The target was a TonB family protein from Sedimenticola selenatireducens.

Target sequence: MRNLYVTQLLKHIEQFKNYPLPARKRNIEGQVKVSFSLSASGILSGLQVTGGHALLNKATQRALERALPLPPSQVPVEWPIQVSFYLKYSLSM

Starting nanobody, numbered sequentially like the target: QVQLVESGGGLVQPGRSLRLSCAASGYDIGGRYMAWYRQAPGKQRELVASIYINGATAYADSVKGRFTISRDNGKNTVYLQMNSLKPEDTAVYYCNVGLLDYWGQGTQVTVSS

Predicted complex (target, then binder):
């Protein structure tokens, strides 16, 4: 079961996802795993961006950077919270 | 390869000021997230100040009102102006760019009477 706050974070970060042009031209698709620990003060630690082609991993890290600051939780959470999700890159989207 | 070089630390008395610099090379800091962290002996590295892509800033409660983060994109450098220094500010200070897992040696700040 996914925490409601983690779902909010995924939706927020996905707004900043851009398909990198070099990957698009080469028909490179896949999904990228994002994981980090988030503190009550908004600090990300242990950031890992893995699992995809290098171009997609780099694009995902840039998307996360553009998404900062992350929105606050509207529900109680136990800090720090471990966040993990996938960003999917598909050319039919 | 990204290189971050922190400087400007030193030994100062309580109440004094220091200005830390973080010069970046191999990497354009323009339009990137930048942050200062600190780590005291035996403690975890903690966030001190952030400057977001849109230019907004944020500070840890313990330094709010005393520290100011800023950047000069022309010099590819980020700064931390530290005023009204206290003994509890004693730490090695590190800068970080773009959420990258690259850390320099940092710059030591020691506040002692």

All structures and binding outcomes here were estimated by computation, and none was measured.

## Candidate 1: Y52K

Y52K ranked lower than the starting design, which served as the first reference. The binder's CDR2 tyrosine had packed against target L68 and P69, a nonpolar loop patch. Lysine gave no reliable pose, so this design may have depended on the ring's cover.

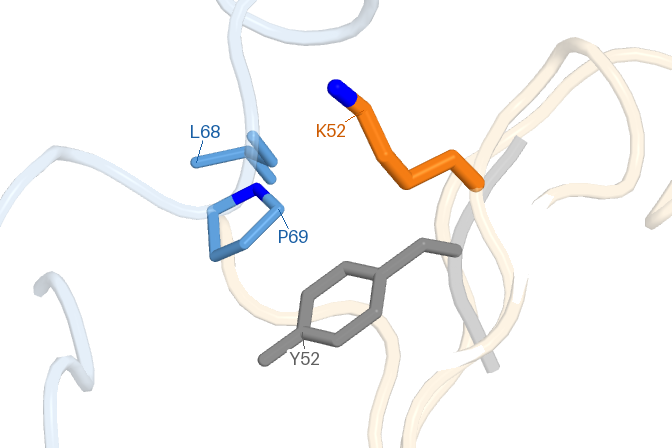
Y52K beside target L68 and P69, with the old side chain gray, the new one orange and target residues blue. These views use one predicted model apiece and draw its polar contacts as dashes; the text follows the consensus of the predictions, so the two can differ.

## Candidate 2: Y52W

Y52W weakened the modelled interaction. Tryptophan could in principle cover target L68 and P69 as tyrosine had, but its placement was uncertain. Aromatic character alone was evidently not enough.

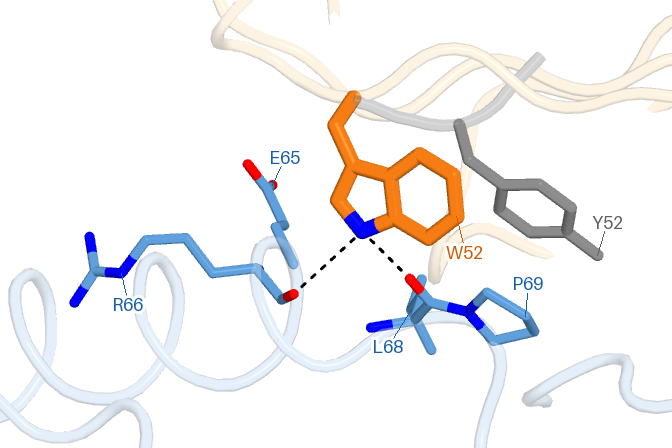
Y52W with target E65, R66, L68 and P69.

## Candidate 3: R32N and Y52V

Predicted affinity fell with R32N and Y52V together. The pair removed CDR1's salt bridge to target helix residue E65 and shrank the side chain covering target L68 and P69. No dependable pose emerged, and either swap could have been responsible.

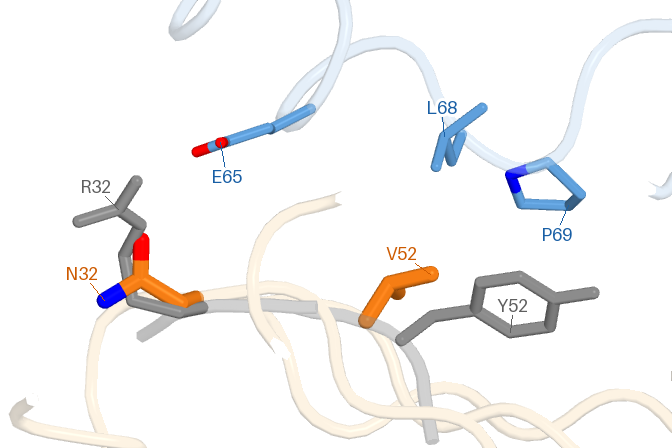
R32N and Y52V with target E65, L68 and P69.

## Candidate 4: I53V

I53V ranked higher and became the reference. The smaller CDR2 side chain still rested on target E65 and R66. Binder L99 gained packing on E65, while binder R32 lost that packing but kept its salt bridge. Trimming one carbon may have let the loops settle better against the helix.

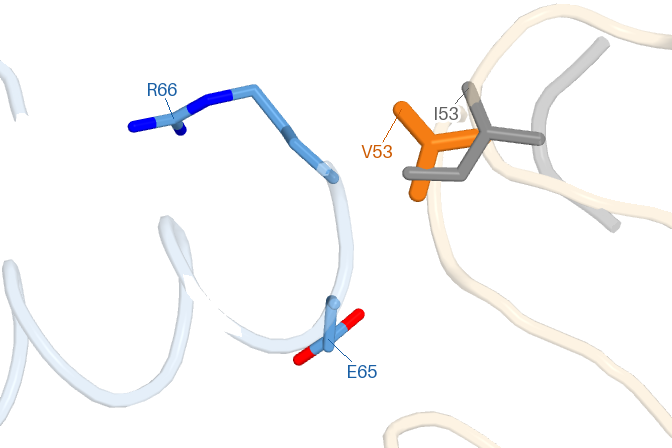
I53V against target E65 and R66.

## Candidate 5: Y33D

Y33D made the modelled interaction far weaker. This CDR1 tyrosine had packed on target E65 and L68 and hydrogen-bonded to E65 through the backbone. Aspartate yielded no trustworthy pose, plausibly because it stripped away packing surface and brought negative charge near the glutamate.

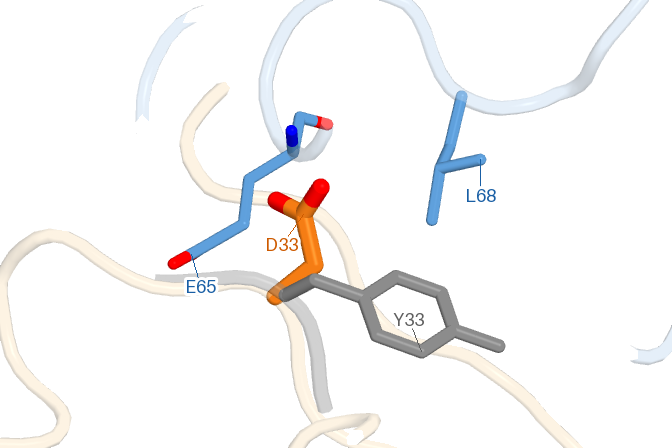
Y33D, laid onto the earlier design's pose, with target E65 and L68.

## Candidate 6: Y52L

With Y52L, predicted affinity was lower. Leucine touched target L68 and P69 just as tyrosine had, so the contacts did not explain the decline.

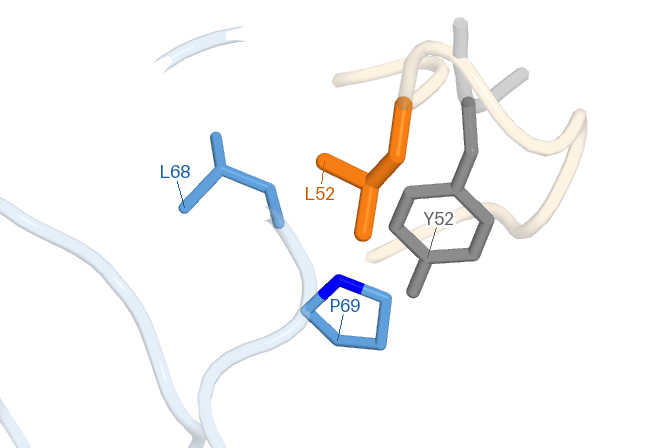
Y52L beside target L68 and P69.

## Candidate 7: Y33Q and Y52F

Y33Q combined with Y52F ranked lower. Phenylalanine preserved the contacts with target L68 and P69. Glutamine kept the backbone hydrogen bond to target E65 and the contact with L68, but no longer packed on E65. That loss was a possible cause, though the missing hydroxyl at binder position 52 could also have mattered.

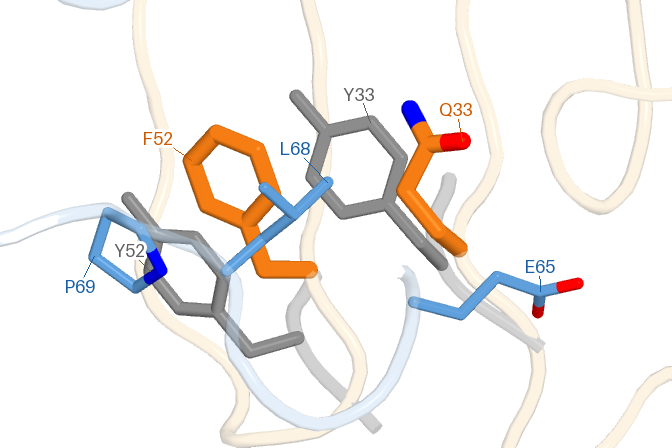
Y33Q and Y52F with target E65, L68 and P69.

## Candidate 8: R32W

R32W sharply lowered predicted affinity. The arginine had lain against the like-charged target R62 while forming a salt bridge with target E65. Tryptophan could form no such bridge and left the pose unresolved, suggesting that the attraction had been worth the nearby repulsion.

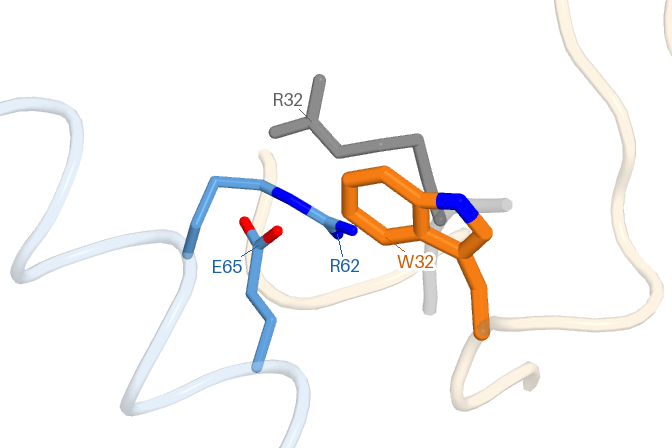
R32W with target R62 and E65.

## Candidate 9: Y52K and D101Q

Y52K paired with D101Q strengthened the modelled interaction, and both swaps entered the reference. In CDR3, D101 had made no steady contact, whereas Q101 hydrogen-bonded to the backbone of target G46 and L47. An amide can donate hydrogen bonds to backbone carbonyls, which a charged aspartate cannot. Binder K52 retained packing on target P69 but not L68.

The pose also shifted. Binder Y33 reached target P69, and framework R45 gained a backbone hydrogen bond to target S41 and packing on target I43. Binder L47 left I43, and binder R32 moved away from target R62. Since Y52K alone had ranked lower, D101Q was the likelier contributor, but it was never tested alone and the reference had since acquired I53V.

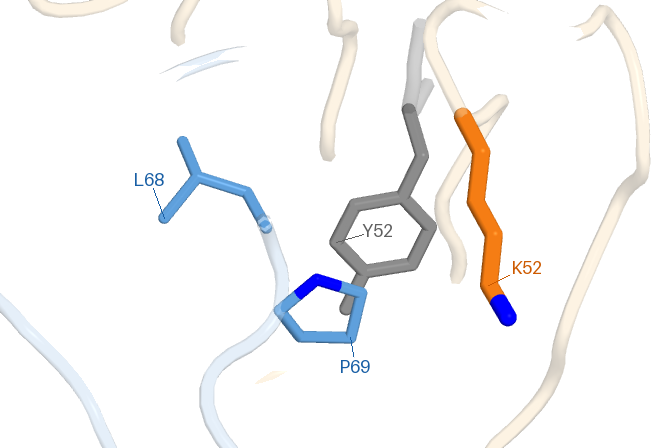
Y52K beside target L68 and P69.

## Candidate 10: Y33F and G98N

Y33F with G98N ranked far lower. Binder Y33 had packed on target E65, L68 and P69, while G98 in CDR3 only grazed E65 and L68. The variant could not be placed with confidence. Losing the hydroxyl or adding a side chain at the glycine might each have disturbed the fit.

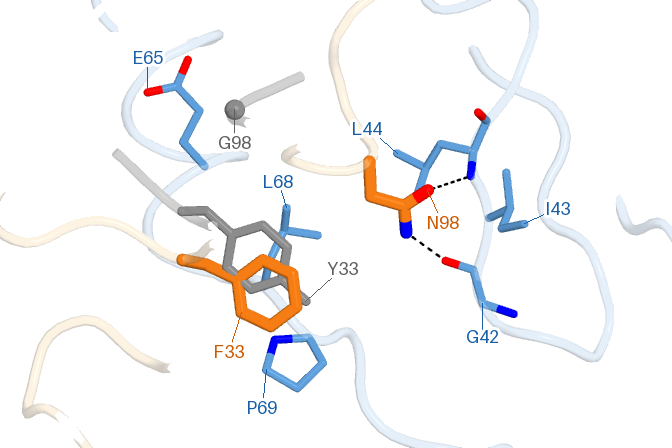
Y33F and G98N with target G42, I43, L44, E65, L68 and P69.

## Candidate 11: V53R and Q101H

The modelled interaction became much weaker with V53R and Q101H, and no reliable pose remained. Arginine put a long, positive side chain where valine had touched target E65 and R66. Histidine replaced the amide that had bonded to the backbone of target G46 and L47. Their effects could not be separated.

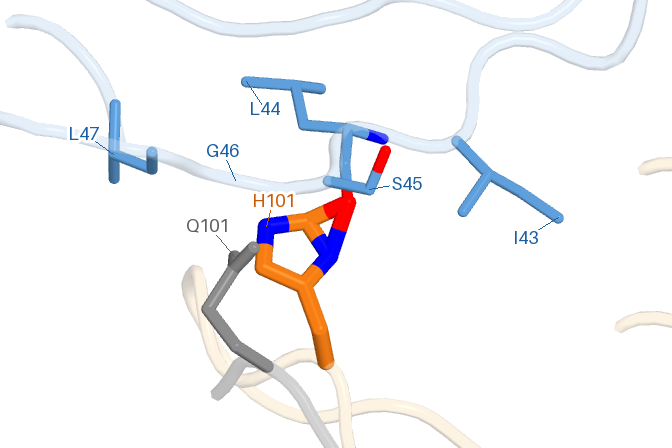
Q101H with target I43, L44, S45, G46 and L47.

## Candidate 12: R32V and L99A

R32V and L99A together brought a large drop in predicted affinity. Valine gave up the salt bridge to target E65. Alanine cut back a CDR3 leucine that had nestled among target L47, Q61, L64, E65 and L68. With both changed, the pose was uncertain and neither could be singled out.

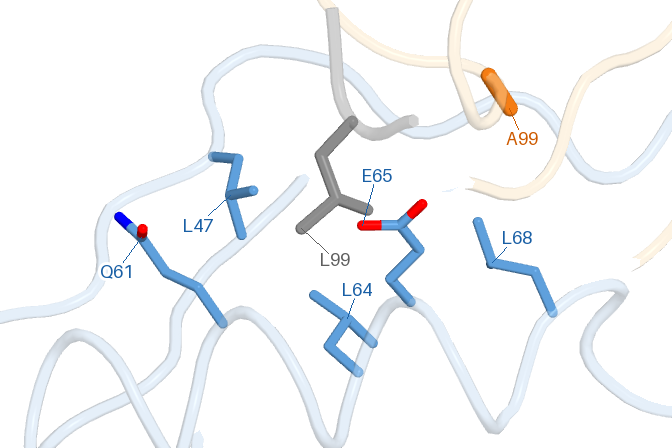
L99A, laid onto the earlier design's pose, with target L47, Q61, L64, E65 and L68.

## Candidate 13: L99P

L99P ranked far below the reference and gave no convincing pose. Proline probably could not reach into the leucine-rich patch between the target's helix and loops as leucine had, and it may also have distorted CDR3.

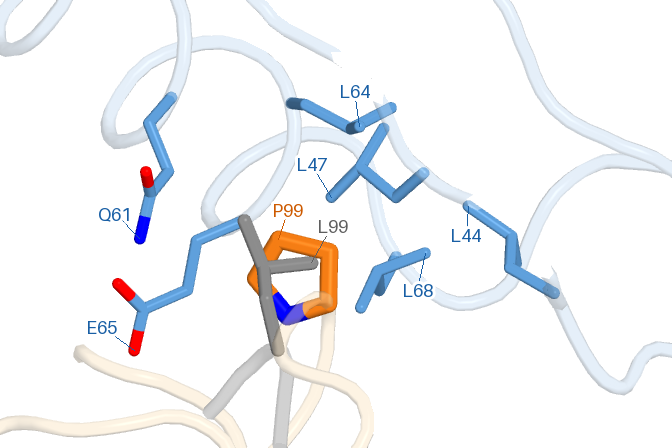
L99P with target L44, L47, Q61, L64, E65 and L68.

## Candidate 14: L99Q

Predicted affinity was much lower with L99Q. Glutamine is close to leucine in size, but its polar tip would be a poor partner for target L47, L64 and L68. The pose was again uncertain, consistent with this site needing hydrophobic bulk.

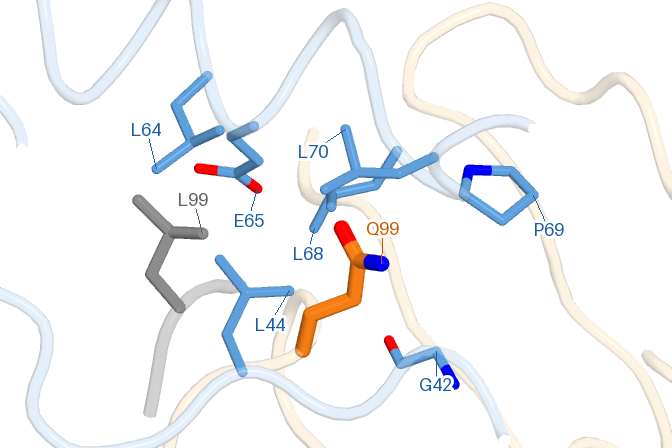
L99Q, laid onto the earlier design's pose, with target G42, L44, L64, E65, L68, P69 and L70.

## Candidate 15: Y27Q

Y27Q made the modelled interaction stronger and was carried into the reference. Neither side chain at this CDR1 position touched the target steadily, but binder R32 regained packing on target E65. An indirect adjustment of the loop was possible, though the contacts did not establish it.

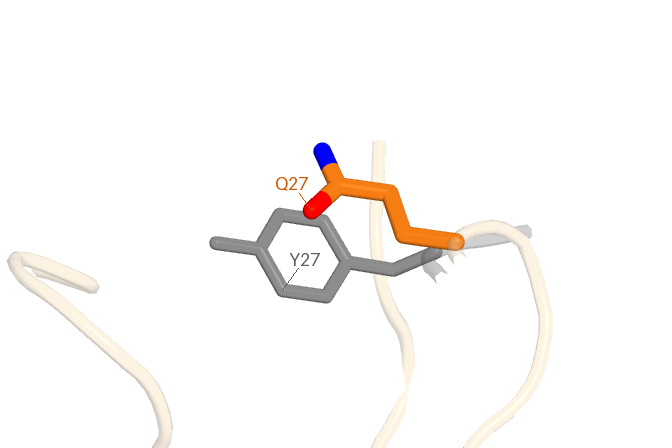
Y27Q, with no target residue close enough to be drawn.

## Candidate 16: Y33L and S50Y

The Y33L and S50Y pair ranked lower. Leucine kept the backbone hydrogen bond to target E65 and the packing on E65 and L68, but lost P69. In CDR2, serine had only brushed target P69, while tyrosine packed on L68. The binder adopted a different pose, perhaps to accommodate the relocated bulk, and neither swap was isolated.

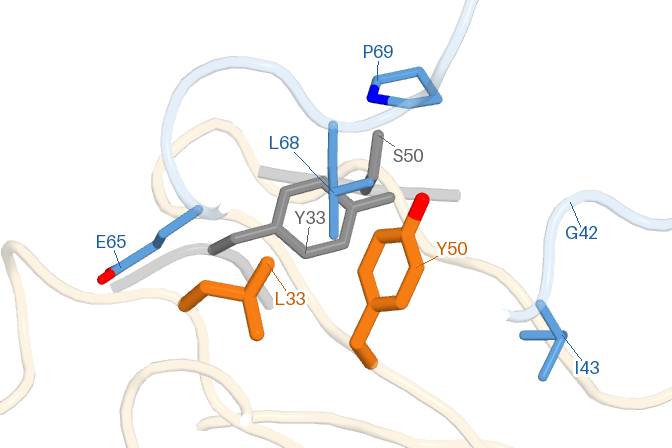
Y33L and S50Y with target G42, I43, E65, L68 and P69.

## Candidate 17: A56N

A56N left predicted affinity essentially unchanged and was not kept. Neither residue at this CDR2 position made steady contact with the target.

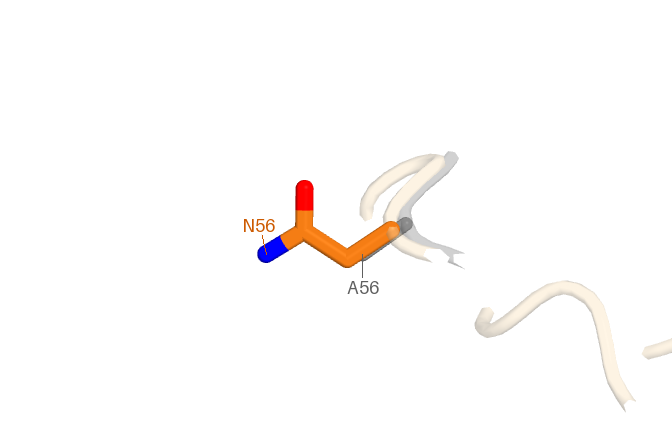
A56N, with no target residue near enough to be drawn.

## The final design and what the predictions favored

The best design was candidate 15, carrying Y27Q, Y52K, I53V and D101Q. It ranked far above the start and had a confidently predicted interface.

Final sequence: QVQLVESGGGLVQPGRSLRLSCAASGQDIGGRYMAWYRQAPGKQRELVASIKVNGATAYADSVKGRFTISRDNGKNTVYLQMNSLKPEDTAVYYCNVGLLQYWGQGTQVTVSS

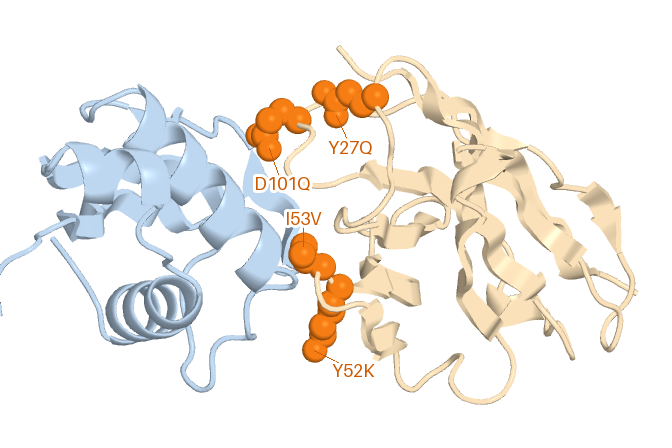
The whole final complex, with the target pale blue, the binder pale orange and side chains that differ from the start as orange spheres.

The predictions favored a hydrophobic leucine at binder position 99, set among target L47, L64 and L68. Around target E65, they favored R32 for a salt bridge and Y33 for a backbone hydrogen bond and packing that extended to L68 and P69. Every candidate that replaced one of these binder residues ranked lower, although several carried a second swap.

Beside target E65 and R66, compact valine was preferred to isoleucine at binder position 53. Position 52 depended on context: tyrosine beat the alternatives in the earlier pose, while lysine on target P69 was accepted alongside Q101, whose neutral amide bonded to the backbone of target G46 and L47. Framework Y37, R45 and W103 completed the interface around target I43, and binder L47 lay on target P69, though none of these was varied. Away from the interface, glutamine was favored over tyrosine at binder position 27.

The clearest changes to avoid, according to the predictions, were a polar residue or proline at binder position 99, aspartate at 33, and trading the positive charge at 32 for aromatic bulk.